Interviewer: The target is the putative sporulation protein YqfC from Eubacteriales, possibly a single domain of it: MNVPGDVLYGDVLVRLSGNREAIIENYKGILLYTPEEIAVACKKFTLRFCGEHMHIQYFSGSDMKVIGTIETITYVSNGDLCF

The starting nanobody, numbered sequentially along its chain, is: DVQLVESGGGLVQAGGSLRVSCAASGRTSNLLVMGWFRQAPGKEREFVAAIVLFNGSTYYADSVKGRFTISRDSAKNTVYLQMNSLKPEDTAVYYCAASSILLVDEEDWRNAMNYWGQGTQVTVSS

This is the structural model for those sequences.
């Protein structure tokens, strides 16, 4: 199947290249953006990126790319899981 | 705490141009998007244009695309809306809005805007 999972299932996808790049697809938005912390809203949880010198290299309706030094990625519960 | 102050509204003849501006002050460092909504008498407030502050990407309602241009001066925390080829249907109160969150779906932006200005009247005479 060549159709990305976000087209079929709506799941957020994260592709990492080492600890320097992350491509995030099928997300809902950005809740916080600093060089040390980027919080990405998803349907059922929030992805929290922590690190140093992080910035969003591009942002579109379908994907975004974070570059910098990524130290942790945490799944954080949304306060509102019933959309 | 963010304050948004619009200016530049007024009366203009159809076919004319007008530029409105919105100055943001206060805790502006976390803002991710600023934009414009408008409300004509008896109608719901509708999206006009927005700009994403970290990369300059712009978004427009279909009704204004090609006629209106949103821009910003990041040094002054100010956003501008250049309105060209104005029509009587553009008559409305124009509201500046801003948010510390940025959603992918533009349909949700009206409800996601945290901060609103007081509005500036734009009147286009026929």
């Amino acid at each position: 199947m060549n159709v990305p999972g976000d087209v079929l299932y709506g799941d957020v996808l994260v592709r990492l290249s080492g600890n320097r790049e992350a491509i995030i697809e099928n997300y809902k938005g950005i809740l916080l953006y600093t060089p040390e912390e980027i919080a990405v809203a998803c349907k059922k949880f929030t992805l929290r990126f922590c690190g140093e010198h992080m910035h969003i290299q591009y942002f579109s309706g379908s994907d975004m790319k974070v570059i910098g030094t990524i130290e942790t990625i945490t799944y954080v519960s949304n306060g509102d899981l019933c959309f | 705490d963010v304050q948004l102050v619009e200016s530049g509204g007024g009366l203009v003849q159809a076919g004319g141009s007008l530029r409105v501006s919105c100055a943001a002050s206060g805790r502006t460092s976390n803002l991710l998007v600023m934009g414009w909504f408008r409300q004509a008498p008896g109608k719901e407030r509708e999206f006009v244009a927005a700009i994403v502050l970290f990369n300059g990407s712009t978004y427009y309602a279909d009704s204004v695309k090609g006629r209106f241009t949103i821009s910003r001066d990041s040094a002054k925390n100010t956003v501008y809306l250049q309105m060209n080829s104005l029509k009587p249907e553009d008559t409305a109160v124009y509201y500046c809005a801003a948010s510390s969150i940025l959603l992918v779906d533009e349909e949700d932006w009206r409800n996601a805007m945290n901060y609103w200005g007081q509005g500036t009247q734009v009147t286009v005479s026929s």

Designer: All structures and outcomes here are computed, with each effect judged from a predicted interface and nothing measured in a lab.

Interviewer: What happens with L32I, N55W and L103Y?

Designer: Predicted binding is sharply reduced, and the starting nanobody remains the working design. There, L32 in CDR1 rests against target I30 and Y33, N55 in CDR2 grazes target F59, and L103 in CDR3 brushes target K28 and G29. The mutant has no reliable placement, so I can't separate the altered branching at 32 from the added bulk elsewhere.

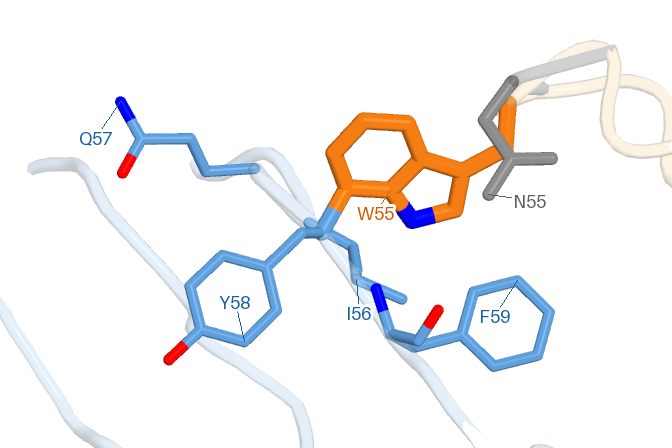
N55W beside target I56, Q57, Y58 and F59, with the old side chain gray, the new one orange and target residues blue. In every panel, a dashed line is a polar contact in that particular model; the text follows the consensus of the predictions, so the two can differ.

Interviewer: How about L32Y, L102F and V104A?

Designer: That mutant is a far poorer predicted binder. L102 and V104 in CDR3 normally make backbone hydrogen bonds to target I30 and K28, respectively. L102 also lies against target F59, and V104 against target Y27, K28 and G61. Larger rings or a shorter side chain might upset that fit, but the model finds no convincing complex to inspect.

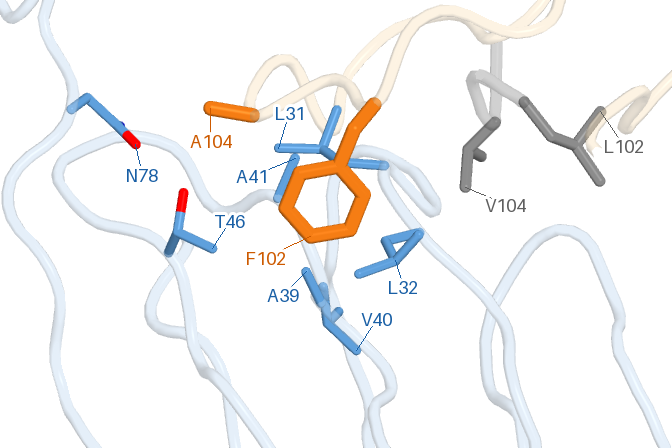
L102F and V104A overlaid on the earlier pose, near target L31, L32, A39, V40 and A41.

Interviewer: And F54N with N55Y?

Designer: The modelled interface deteriorates badly, leaving the docking uncertain. The original F54 in CDR2 nestles among target I30, Y33, I56 and F59, a hydrophobic patch well suited to a phenyl ring. A small polar asparagine probably covers it poorly, though the tyrosine could contribute to the loss.

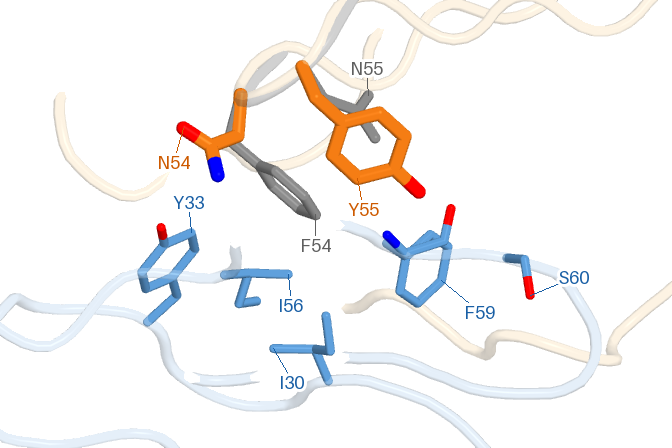
F54N and N55Y overlaid on the earlier pose, with target I30, Y33, I56 and F59.

Interviewer: What does L32S with F54Y do?

Designer: It is strongly disfavored by the calculation, with no dependable binding arrangement. Both original side chains touch target I30 and Y33. Serine removes much of leucine's nonpolar surface, while tyrosine adds a hydroxyl that is costly to bury without a partner. Either could be responsible.

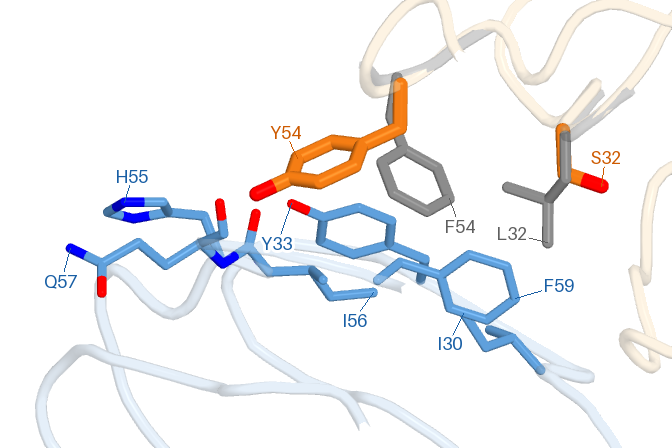
F54Y and L32S overlaid on the earlier pose, with target I30, Y33, I56 and F59.

Interviewer: Where do F54M, L103R and V104N lead?

Designer: To a much poorer predicted binder that the model can't place securely. The ring at 54 is gone, arginine brings positive charge near target K28, and asparagine replaces the valine beside target Y27. Each is a plausible cost, but none is isolated.

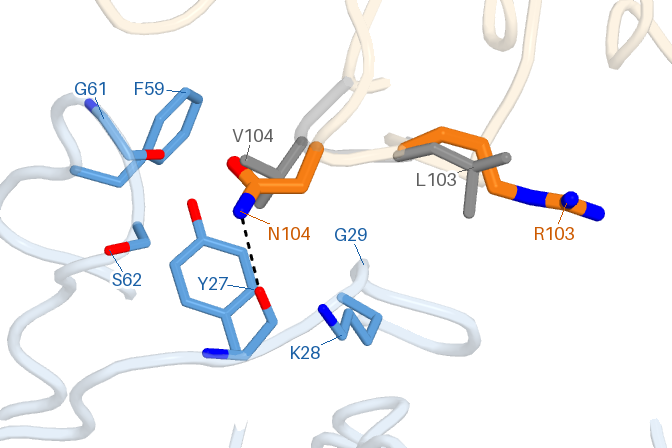
V104N and L103R near target Y27, K28, G29, F59 and G61.

Interviewer: What about L32D and Y59V?

Designer: Predicted binding falls steeply, and no clear pose emerges. The binder's Y59 in CDR2 has no lasting target contact, so I suspect the aspartate, which puts a charge where leucine meets target I30 and Y33. An indirect effect of Y59V remains possible.

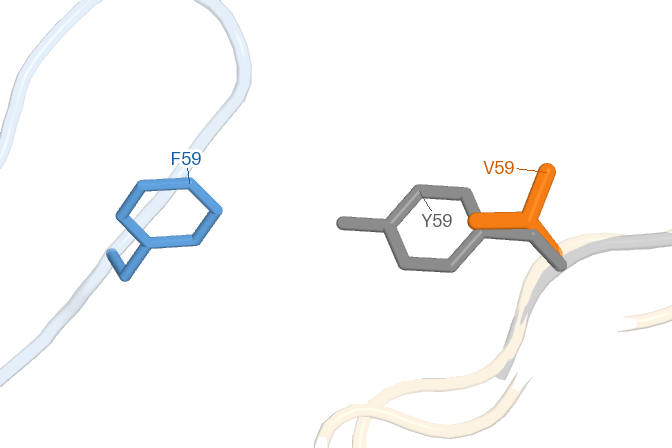
Y59V overlaid on the earlier pose, with target F59.

Interviewer: How do L32P, Y59F, L103I and V104I fare?

Designer: The calculation heavily disfavors them, and the placement is unreliable. Most of these swaps are conservative, but proline could bend CDR1 away from target I30 and Y33. Isoleucine at 104 might also crowd target Y27 and G61. The starting sequence is still the working design.

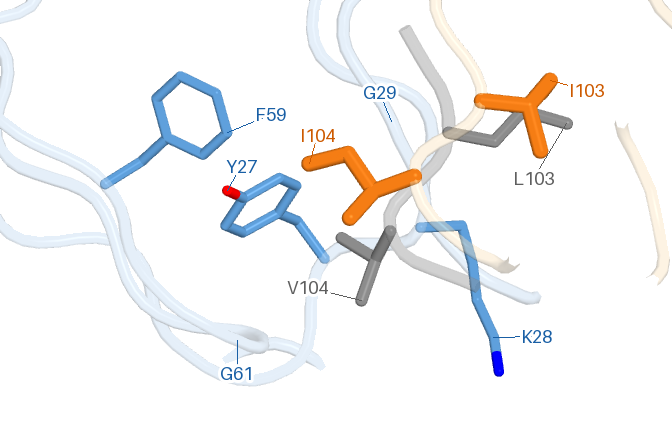
V104I and L103I near target Y27, K28, G29, F59 and G61.

Interviewer: And N30G with L103P?

Designer: Predicted binding is improved, and this becomes the working design. Binder position 30 in CDR1 makes no steady contact before or after. P103 brushes target K28 and G29, as leucine does, and now grazes F59 too, while binder L102 gains packing against target I30. Proline may steady CDR3, although glycine's share is unknown.

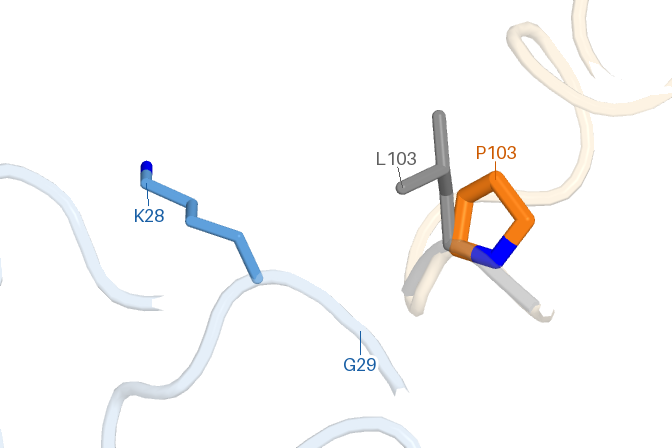
L103P beside target K28 and G29.

Interviewer: What comes of I101M and L102W?

Designer: The modelled interface deteriorates severely, with no credible docking. In the working design, I101 in CDR3 leans on target L31, and L102 fits against target I30 and F59. Both replacements are hydrophobic, so shape may be the problem, particularly tryptophan's bulk beside a backbone hydrogen bond.

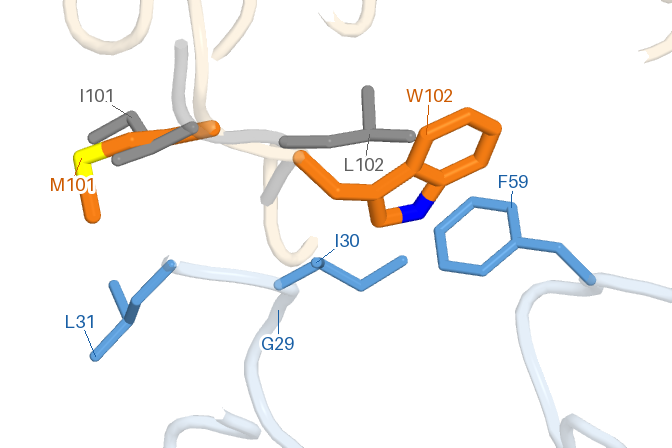
L102W and I101M overlaid on the earlier pose, with target G29, I30, L31 and F59.

Interviewer: How about V33I, I101Y, P103W and E107S?

Designer: This is a better predicted binder, and all these swaps enter the working design. Y101 keeps isoleucine's contact with target L31. Where proline only skims the surface, W103 settles against target K28, G29, L31 and A41. A broad ring can cover glycine, alanine and lysine's hydrocarbon stem, which plausibly helps. Binder positions 33 and 107 stay clear of the target, but the credit belongs to the whole set.

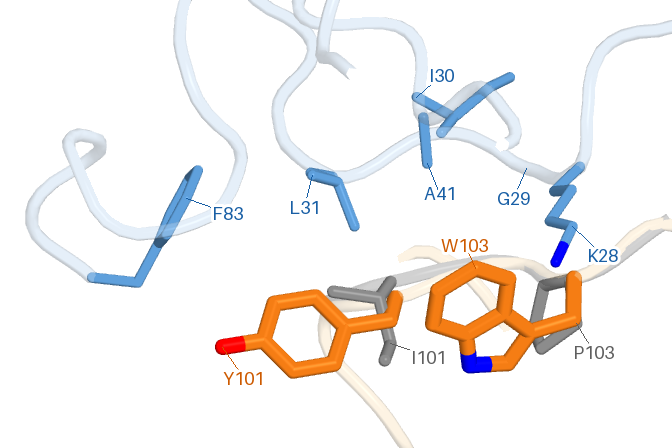
P103W and I101Y with target K28, G29, I30, L31 and A41.

Interviewer: What is the effect of F54M and N55V?

Designer: Predicted binding is reduced, so neither is kept. M54 still reaches target I30, Y33, I56 and F59, and V55 presses on target F59, which asparagine only grazes. Touching the same residues evidently isn't enough. A flexible methionine may fill the patch less well than a flat ring, or valine may strain the loop.

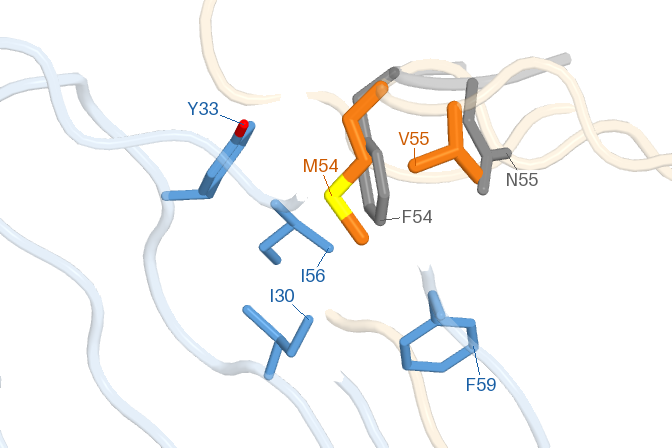
F54M and N55V with target I30, Y33, I56 and F59.

Interviewer: And F54M paired with L102I?

Designer: This pair is a far poorer predicted binder, with no trustworthy pose. Since methionine keeps its contacts in the previous mutant, suspicion falls on L102I or the combination. Isoleucine branches close to the backbone and might disturb both the hydrogen bond to target I30 and the packing on target I30 and F59.

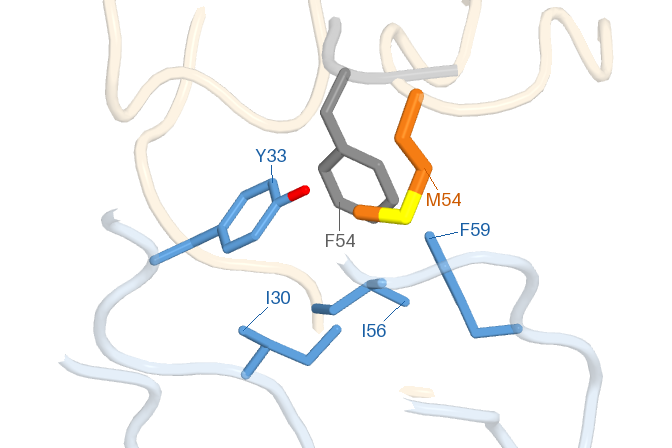
F54M among target I30, Y33, I56 and F59.

Interviewer: What do E106P and N114H do?

Designer: The modelled interface improves, and both join the working design. Neither CDR3 position holds a steady target contact before or after, so contacts don't explain the gain. An effect on loop shape is conceivable.

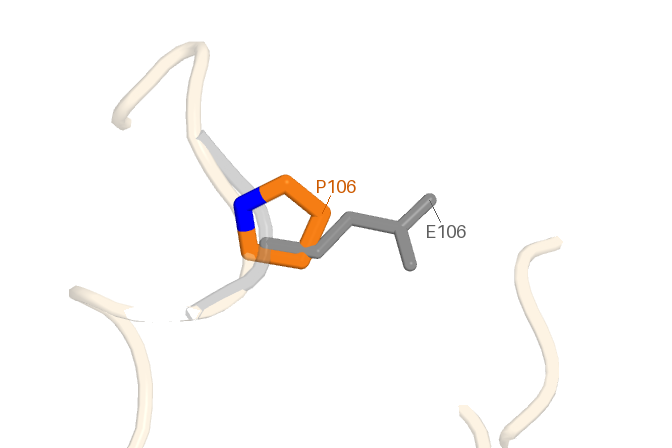
E106P, with no target residue close enough to be drawn.

Interviewer: How does F54R with N55H come out?

Designer: Predicted binding is greatly reduced, and the model can't settle on a complex. Arginine puts a charge where phenylalanine sits among target I30, Y33, I56 and F59, probably a poor match for that oily patch. Histidine's effect beside target F59 can't be separated out.

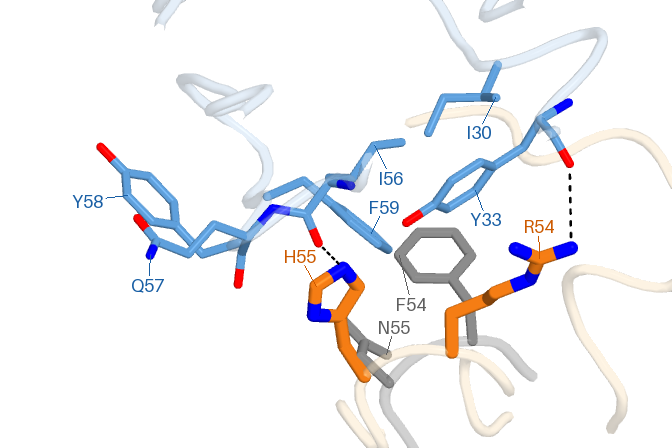
F54R and N55H with target I30, Y33, I56 and F59.

Interviewer: What about S100R and V104A?

Designer: Predicted binding is essentially unchanged, and the working design stays as it is. R100 in CDR3, like serine, only brushes target I30 and L31. A104 loses valine's packing on target K28 but keeps the backbone hydrogen bond to it, along with contacts to target Y27 and G61. That bond needs no particular side chain, which may explain the tolerance, unless the swaps offset each other.

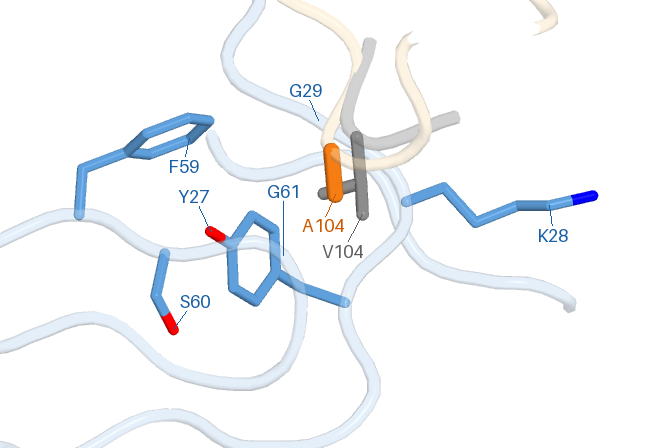
V104A with target Y27, K28, G29, F59 and G61.

Interviewer: And Y101I with L102R?

Designer: They are strongly disfavored by the calculation, leaving no firm placement. Isoleucine at 101 already lies against target L31 in the starting design, so arginine is the likelier culprit. It brings a long, charged side chain where leucine meets target I30 and F59.

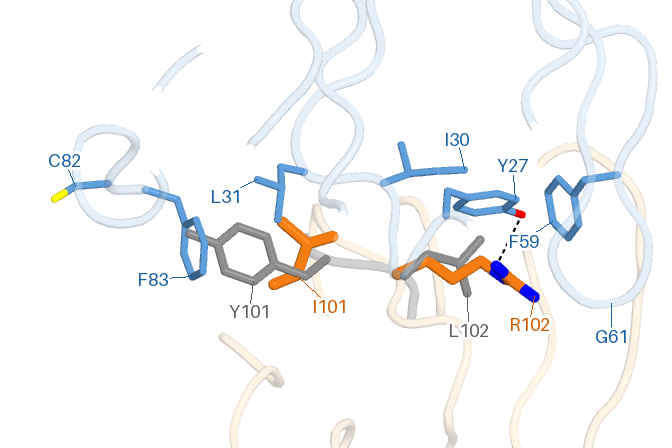
L102R and Y101I near target Y27, I30, L31 and F59.

Interviewer: What happens with L32I, F54D and S100R?

Designer: The modelled interface deteriorates drastically, and the docking is uncertain. R100 appears tolerated in an earlier mutant, which points to the other swaps. Aspartate would be costly to bury against target I30, Y33, I56 and F59, and isoleucine may fit target I30 and Y33 less well than leucine.

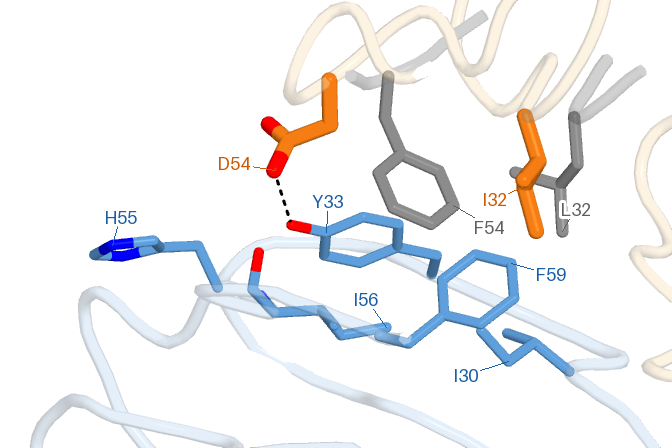
F54D and L32I with target I30, Y33, I56 and F59.

Interviewer: How about G56D, S100H and A112S?

Designer: The calculation favors this mutant, which becomes the working design. H100 touches target I30 and L31 as lightly as serine does. Binder positions 56 in CDR2 and 112 in CDR3 have no steady target contact either way, so the contacts leave this improvement unexplained.

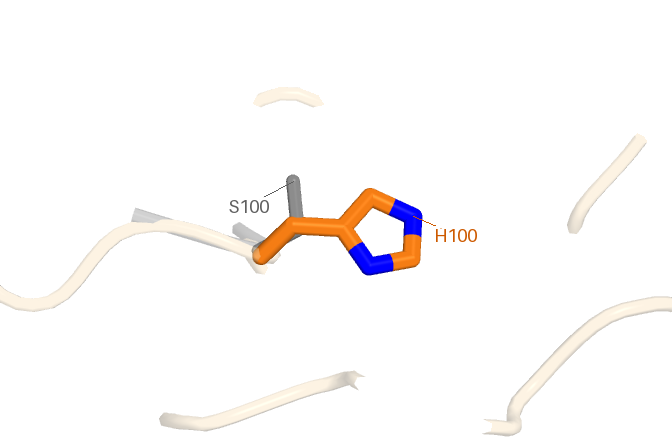
S100H, with no target residue near enough to be drawn.

Interviewer: And L102G with W103L?

Designer: Predicted binding drops sharply, no reliable pose remains, and both swaps are discarded. Glycine removes the side chain lying on target I30 and F59 and may loosen the hydrogen-bonded backbone. Leucine at 103 probably gives up much of tryptophan's coverage of target K28, G29, L31 and A41, though the starting design docks with leucine there.

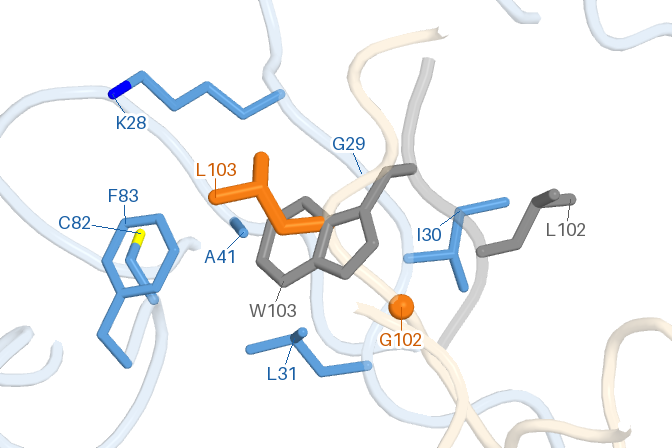
W103L and L102G overlaid on the earlier pose, with target K28, G29, I30, L31 and A41.

Interviewer: Which design comes out best overall?

Designer: The working design carrying N30G, V33I, G56D, S100H, I101Y, L103W, E106P, E107S, A112S and N114H. It is a far better predicted binder than the start, with a confidently modelled interface: DVQLVESGGGLVQAGGSLRVSCAASGRTSGLLIMGWFRQAPGKEREFVAAIVLFNDSTYYADSVKGRFTISRDSAKNTVYLQMNSLKPEDTAVYYCAASHYLWVDPSDWRNSMHYWGQGTQVTVSS

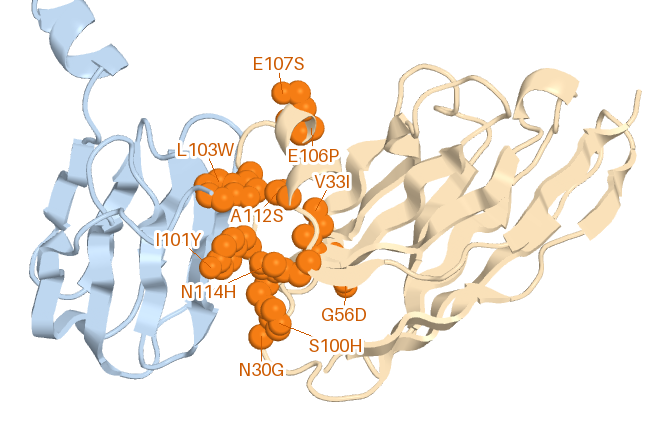
The whole final complex, with the target pale blue, the binder pale orange and side chains that differ from the start as orange spheres.

Interviewer: So what does this target want from a binder?

Designer: The predictions favor hydrophobic cover for its strands, secured by backbone hydrogen bonds. Binder L32 and F54 share target I30 and Y33, with F54 extending to target I56 and F59. Binder L102 bonds to target I30 and packs against I30 and F59. Every mutant altering 32, 54 or 102 is disfavored, though always alongside other swaps, so leucine, phenylalanine and leucine are the safest choices.

The best model also has aromatics in CDR3: Y101 on target L31, and W103 across target K28, G29, L31 and A41. Binder V104 bonds to target K28 and rests against Y27, K28, F59 and G61; a small nonpolar side chain seems sufficient there. Position 100 and loop positions away from the target appear to allow more variety.

The calculations argue against putting charged or small polar residues on the hydrophobic patch, and against changing size or branching at 32 and 102, even when the replacement is just as hydrophobic.